Side-chain replacements in a nanobody against YoeB

The target is YoeB, a putative bacterial mRNA interferase.

Target sequence: MKTKQRESVFQPEFREDLRYWVETDRKIALRVLDLVEAIMREPFSGIGKPEPLKYLASGTWSRRLTQEHRIVYLVRDDRIDFLQARYHY

Starting nanobody: QVQLQESGGGLVQPGGSLRLSCAASGFSFKHSFMNWVRQAPGEGREWVSSIGPLRGTAYYADSVKGRFTIARDNVKNTLYLLMDSLKSDDTAVYYCARLDFSLGGTGEGGLSWGQGTQVTVSS

Here is the predicted structure of the unmutated complex.
């Protein structure tokens, strides 16, 4: 079985969310990075209860960061776009 | 209460243009991942376009790339879909939708939905 080689792309909104966690909760910031590594290795299974987001672009998934916060990412053939890492009410 | 109200649909000839609007209230619009989804008669819902919060990175289905433009106005709390070069295959009800994890499974597909606006492309 061949491992798909993908680039990781941090979209601007994701970078801002990561900065927020670095400034406010170091444990959550580290968990974001752990989830990024897990996603790059196995985008459709693993830690954080991966779930596809129905009715959005095919390949759009989430992982639980906390009870209310998620990482949202889009899996493409040549890259994974990390879209956000914080839920805003 | 979350409210999403679409407008701007109508009957247009192939090759024509429309601008859809979605007025939003009851949540932080500028921090929300916003989406357009359409449904043709007798078919399931099909993703069209999404735009990220704040600076608004845009994403498009292959079927609409180059023809449709998603935009947001964070002052007016309004989402737009500018549709050019319309084809008969674009005929559908167009829904504005907000990604909303606070609903758990109560919103369909993890989204809050508007009522939709009809777009009909016919010669």

The site on the target includes a loop from Glu51 to Ala57, a strand surface bearing Arg70, Val72, Leu74, Asp81 and Leu83, the polar pair Gln11 and Glu13, and an aromatic tail, Tyr87 to Tyr89. Numbering is sequential along each chain and follows no antibody scheme.

All structures and binding effects here are model predictions, not experimental findings. Each variant changes the template, meaning the best nanobody so far, and is carried forward only if it ranks higher.

1. Pro53Thr replaces a CDR2 proline that rests against target Glu13. The predicted outcome is an essentially unchanged complex. Threonine adds a hydrogen bond to that glutamate, which may only repay the cost of displacing water.

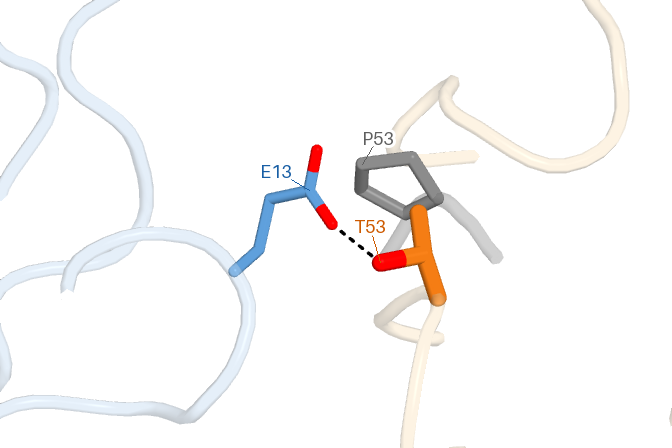
Pro53Thr beside target Glu13, with the old side chain gray, the new one orange and target residues blue. The close-ups each come from a single predicted structure, whose polar contacts are dashed; the description keeps to bonds found in a majority of the models.

2. Ser28Phe, Gly52Lys, Arg55His and Phe101Met come together. The serine grazes target Tyr89, the glycine and arginine have no steady partner, and the phenylalanine contacts target Leu53, Ser62, Arg70 and Val72. The short version: likely much worse binding. Phe28 and Lys52 gain hydrogen bonds to the target, but binder Asp100 loses its bond to target Tyr87. Trading a rigid ring for flexible methionine may contribute.

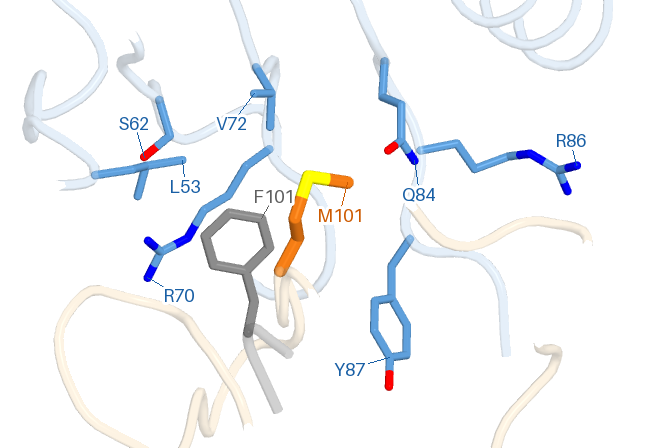
Phe101Met among target Leu53, Arg70, Val72 and Tyr87.

3. Pro53His changes the proline lying against target Glu13. I'd call it a predicted winner for binding, and it becomes the template. Histidine keeps that contact and hydrogen-bonds to target Asp17, suggesting that it reaches an acidic partner beyond the range of proline or threonine.

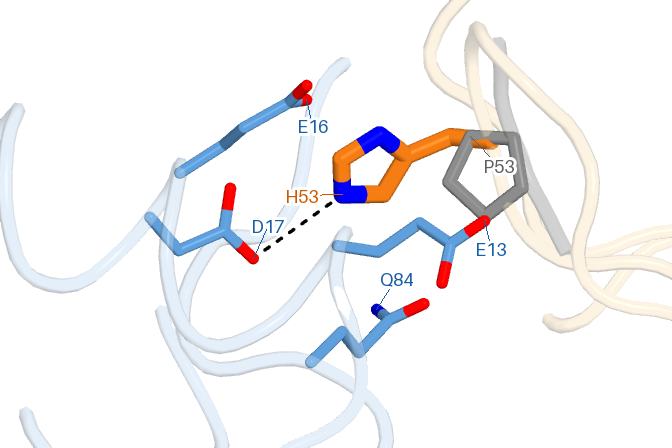
Pro53His near target Glu13, Glu16 and Asp17.

4. Arg98Ile replaces a CDR3 arginine that hydrogen-bonds to target Tyr87 and the backbone of target His88. In the model, this destabilizes the complex. Isoleucine only brushes the tyrosine, and binder Phe101 loses contact with target Val72 and Tyr87. The long hydrogen-bond donor probably helps seat CDR3 against the tail.

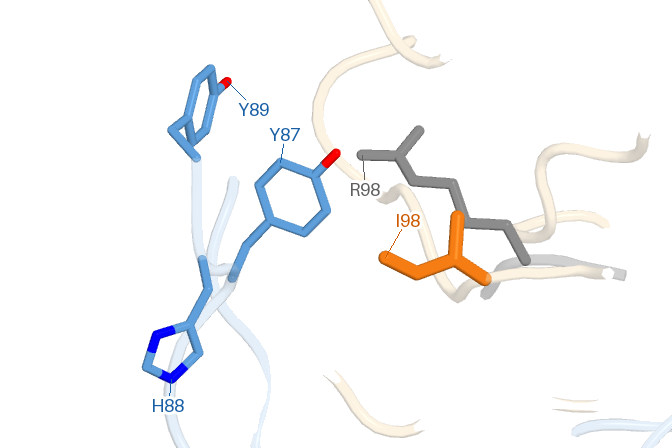
Arg98Ile beside target Tyr87, His88 and Tyr89.

5. This variant combines Phe33Ile, Leu54Ile, Arg55Gly and Gly104Ile. The phenylalanine sits on target Leu83, the leucine and arginine skim target Glu16 and Glu13 respectively, and the glycine makes no lasting contact. In short, better binding is expected, and all four enter the template. Ile33 meets target Gln84, Ile54 lies along target Pro12, Glu13 and Glu16, and Ile104 reaches target Leu53 and Arg70. Added nonpolar packing is a plausible reason, though no single replacement can take the credit.

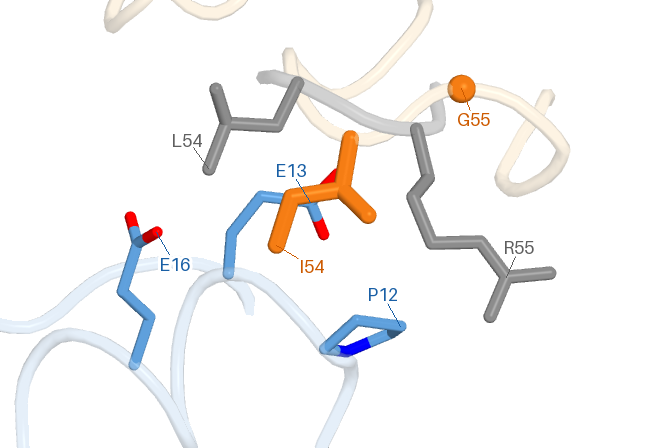
Leu54Ile and Arg55Gly near target Pro12, Glu13 and Glu16, with the old binder laid onto the new pose.

6. Phe101Tyr and Leu111Gln alter a ring surrounded by target His69, Arg70, Val72, Gln84, Arg86 and Tyr87, and a leucine on target Tyr55 and Leu56. I'd call the pair neutral for predicted binding. Tyr101 hydrogen-bonds to target Gln84, while Gln111 gives up target Leu56 and some hydrogen bonds disappear elsewhere. Gains and losses may cancel.

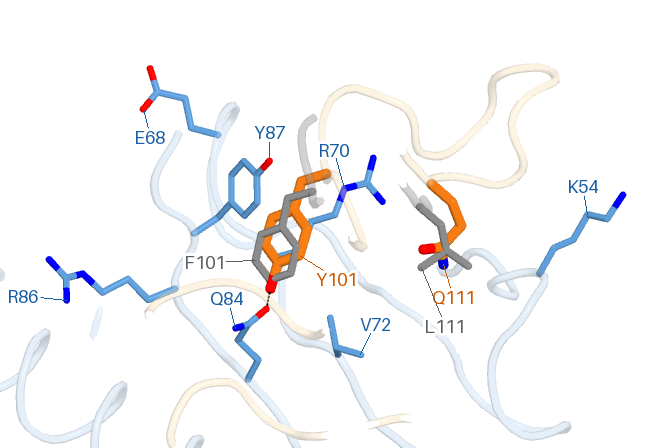
Phe101Tyr and Leu111Gln with target Lys54, Arg70, Gln84 and Tyr87.

7. His31Tyr exchanges a CDR1 ring that leans on target His88. The computed outcome is a complex about as stable as before. Tyrosine keeps the same partner, so either ring seems to serve.

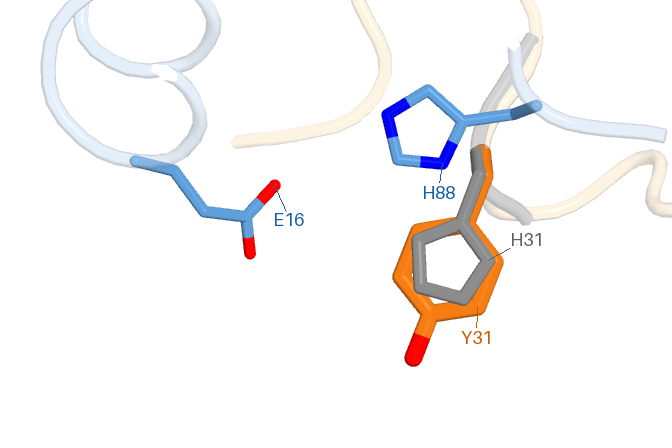
His31Tyr with target Glu16 and His88.

8. Tyr59His accompanies Phe101Leu. The tyrosine hydrogen-bonds to target Gln11 and Asp81 and covers target Leu74, Arg76 and Leu83; the phenylalanine fills the patch around target Val72. The short version: likely worse binding. His59 has only a hydrogen bond to target Arg76, and Leu101 retains just target Arg70 and Tyr87. The smaller side chains apparently leave the strand surface less well covered.

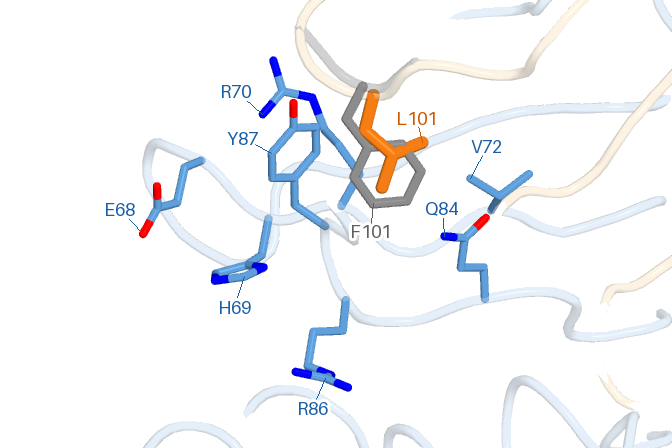
Phe101Leu among target Arg70, Val72, Gln84 and Tyr87.

9. Ser28Thr, His31Arg and Glu108Ser now join Phe101Leu. The serine and glutamate lightly touch target Tyr89 and Tyr55 respectively, the histidine meets target His88, and the phenylalanine covers target Val72 and its neighbors. I'd call the set neutral in the prediction. Thr28 bonds to the backbone of target Tyr89, Arg31 nears the like-charged target Arg86, and Leu101 again loses packing. Either the new bonding compensates, or the previous variant suffers mainly from Tyr59His.

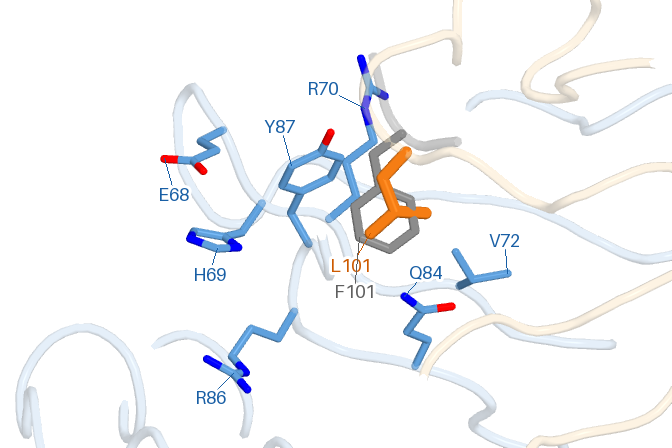
Phe101Leu with target His69, Arg70, Arg86 and Tyr87.

10. Tyr59Phe removes the hydroxyl that bonds to target Gln11 and Asp81, while Gly109Ile enlarges a residue skimming target Leu53, Lys54 and Tyr55. The modelled outcome is a strongly destabilized complex. Phe59 keeps the ring's packing without its hydrogen bonds, and Ile109 presses on target Lys54 and Tyr55. The missing hydroxyl, a CDR3 loop strained by losing glycine, or both could be responsible.

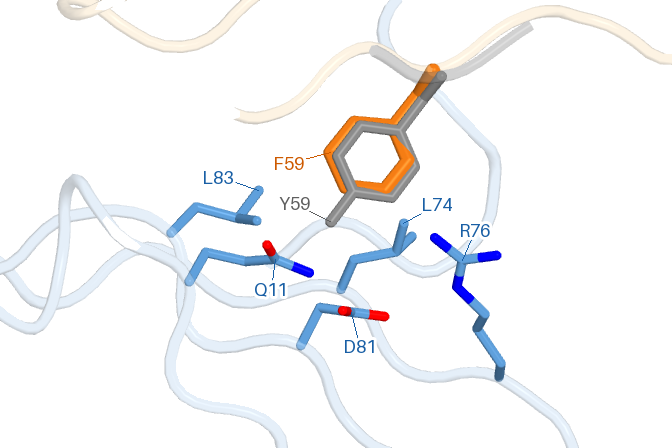
Tyr59Phe among target Gln11, Leu74, Asp81 and Leu83.

11. His31Ser, Gly52His, Ser102Val and Gly109Tyr are combined. The histidine contacts target His88 and the serine target Tyr87, while the glycines graze target Glu13 and the target's Tyr55 loop. In brief, much weaker binding is expected. His52 bonds to target Glu13 and Tyr109 lies against target Lys54 and Tyr55, but binder Tyr59 loses its bond to target Asp81. Bulk at the glycine positions may displace established contacts.

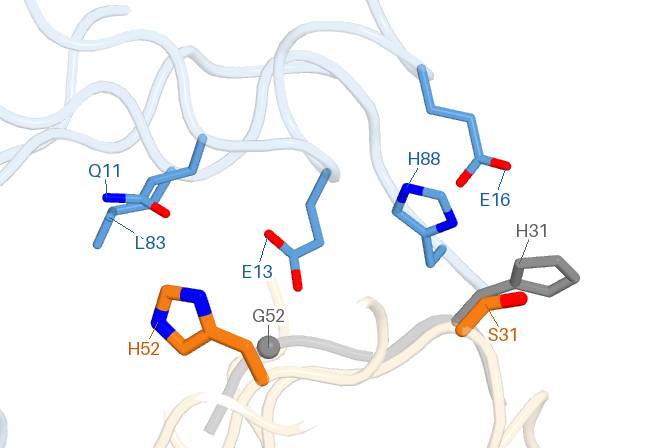
Gly52His and His31Ser with target Gln11, Glu13, Leu83 and His88.

12. His53Pro and Gly107Glu replace a histidine hydrogen-bonded to target Glu13 and Glu16 and a glycine just reaching target Tyr55. I'd call this a predicted winner, and both pass into the template. Pro53 simply rests on target Glu13, while binder His31 and Thr57 gain bonds to target Glu13 and Gln11 respectively. Glu107 brushes target Lys54, so charge attraction may help. Histidine outranks proline in variant 3, so either the glutamate drives this gain or the remodelled CDR2 now suits proline.

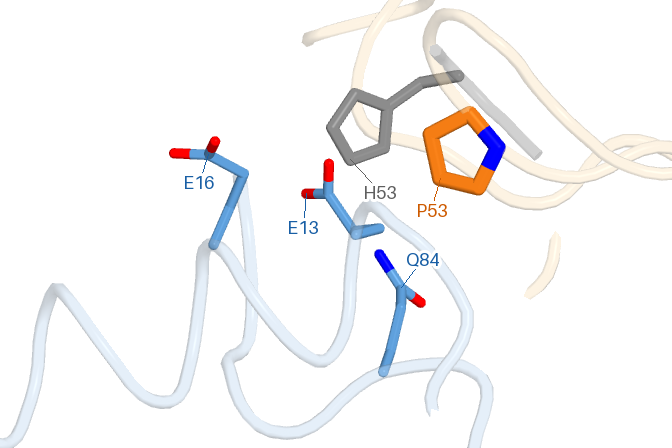
His53Pro near target Glu13, Glu16 and Gln84.

13. Glu108Trp changes a residue in glancing contact with target Tyr55. This leaves the modelled stability of the complex about the same. Tryptophan engages that tyrosine no more than glutamate or serine does, which suggests a peripheral position.

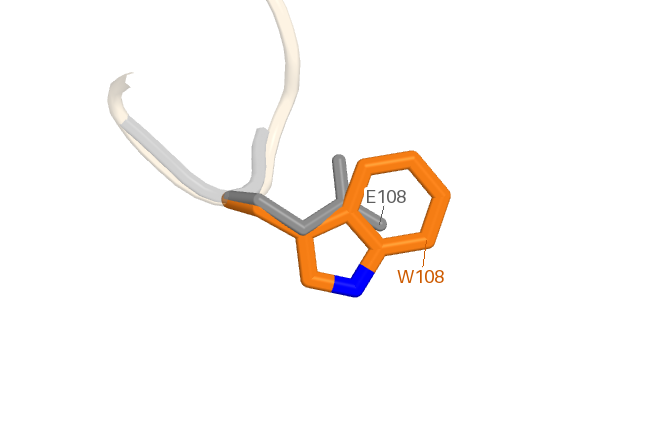
Glu108Trp, with no target residue close enough to be drawn.

14. Ser50Lys, Arg98Tyr, Asp100Ile and Ser102Tyr alter a serine grazing target Leu56 and CDR3 residues that hold target Tyr87 and His88. The short version: likely far worse binding. The model cannot place this nanobody reliably, so no new contacts explain the result. Losing the hydrogen bonds to the tail is one possible cause.

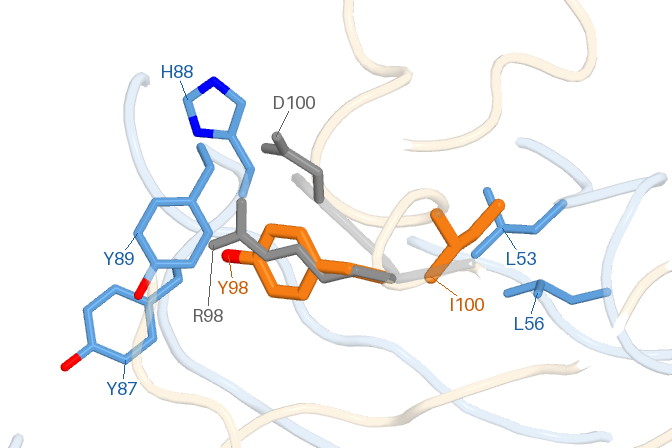
Arg98Tyr and Asp100Ile with target Leu56, Tyr87 and His88.

15. Next come Ser28Asp, His31Asn, Ile33Lys and Ser102Asn. On the target, the old residues contact, in order, the Tyr89 backbone; Glu13, Gln84 and His88; Leu83 and Gln84; and Tyr87. I'd call the set a heavy loser for predicted binding. Asn31 lacks the histidine's hydrogen bonds, Lys33 and Asn102 scarcely reach their partners, and binder Tyr59 leaves target Asp81. A charge beside the nonpolar target Leu83 is a plausible liability.

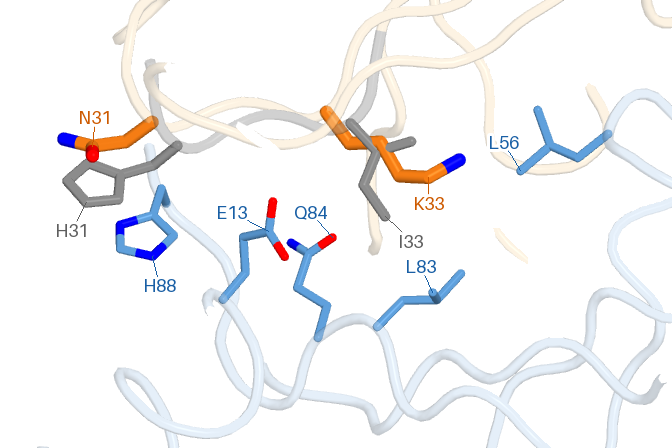
His31Asn and Ile33Lys with target Glu13, Leu83, Gln84 and His88.

16. Phe27Ser, His31Leu, Ile33Gln and Phe101Trp come together. Binder Phe27 skims target Tyr89, binder His31 and Ile33 make the contacts just described, and Phe101 occupies the patch around target Val72. The predicted outcome is a greatly destabilized complex. Trp101 keeps most of the ring's partners, but Leu31 loses the hydrogen bonds, Gln33 sits loosely, and bonds to the target's tail backbone vanish. As in variant 15, disturbing CDR1 may be the cost, though the larger ring could contribute.

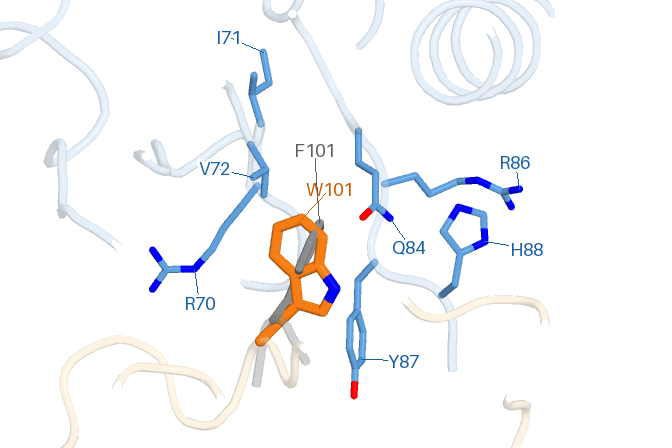
Phe101Trp among target Arg70, Val72, Gln84 and Tyr87.

17. Leu99Thr and Leu111Met replace one leucine nestled against target Leu53 and Val72 and another on target Leu56. In short, binding is expected to be much worse. Met111 touches target Tyr55 and Leu56, whereas Thr99 only grazes the latter. Lost hydrophobic packing at binder position 99 is the likelier cause, although it is not tested alone.

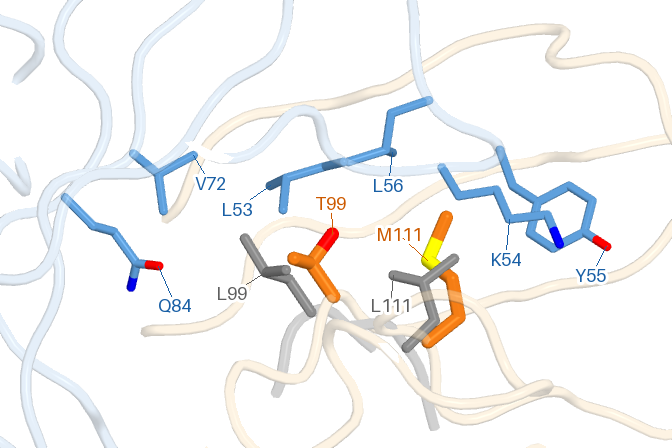
Leu99Thr and Leu111Met with target Leu53, Tyr55, Leu56 and Val72.

18. Leu111Val shortens the side chain on target Leu56. I'd call it neutral for computed binding, so the template stands. Val111 shifts to target Tyr55 while binder Leu99 picks up target Leu56, apparently making up the difference.

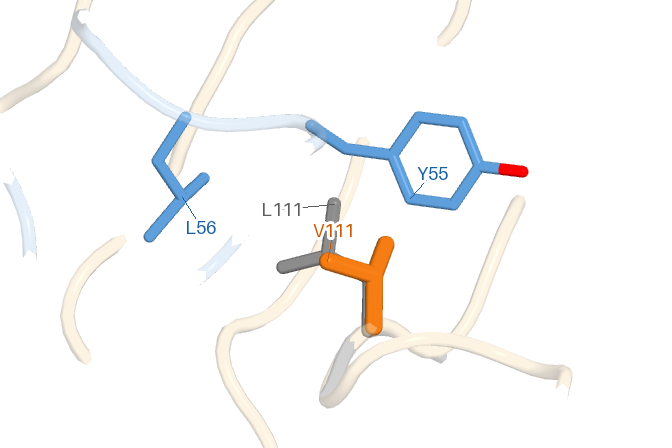
Leu111Val beside target Tyr55 and Leu56.

The best design overall is variant 12, which differs from the start by Phe33Ile, Leu54Ile, Arg55Gly, Gly104Ile and Gly107Glu. Its predicted binding is far better than the starting nanobody's, and its interface is modelled with confidence.

Final sequence: QVQLQESGGGLVQPGGSLRLSCAASGFSFKHSIMNWVRQAPGEGREWVSSIGPIGGTAYYADSVKGRFTIARDNVKNTLYLLMDSLKSDDTAVYYCARLDFSLIGTEEGGLSWGQGTQVTVSS

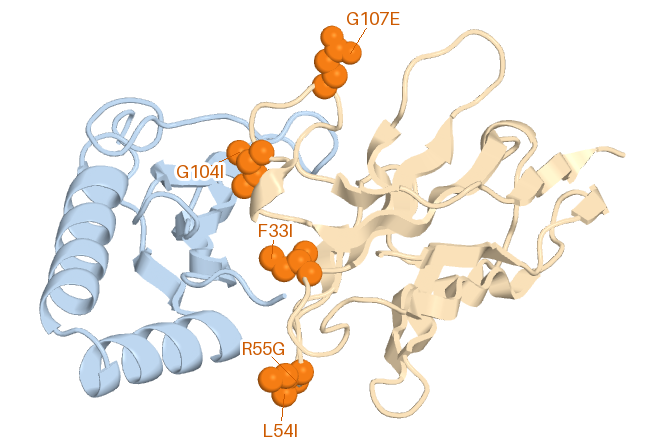
The whole final complex, with the target pale blue, the binder pale orange and side chains that differ from the start as orange spheres.

What does YoeB want from a binder? The predictions favor nonpolar packing at the center: Leu99 against target Leu53 and Val72, Ile104 on target Leu53, and Ile33 on target Leu83. Binder Phe101 covers the patch between target Arg70 and Tyr87, although tyrosine and leucine are tolerated in some combinations. Framework Arg45, Trp47 and Trp113 lie against the target's Tyr55 loop, but are never varied.

Around this core, the predictions favor well-placed hydrogen bonds: Tyr59 to target Gln11 and Asp81, His31 to target Glu13, and Arg98 and Asp100 to the target's tail. Binder position 108 is permissive, and 111 accepts a smaller aliphatic side chain.

The models disfavor removing binder Arg98. With less certainty, because these replacements come in groups, they also disfavor losing the hydroxyl of binder Tyr59, placing polar side chains at binder positions 33 or 99, and adding bulk at binder Gly52 or Gly109.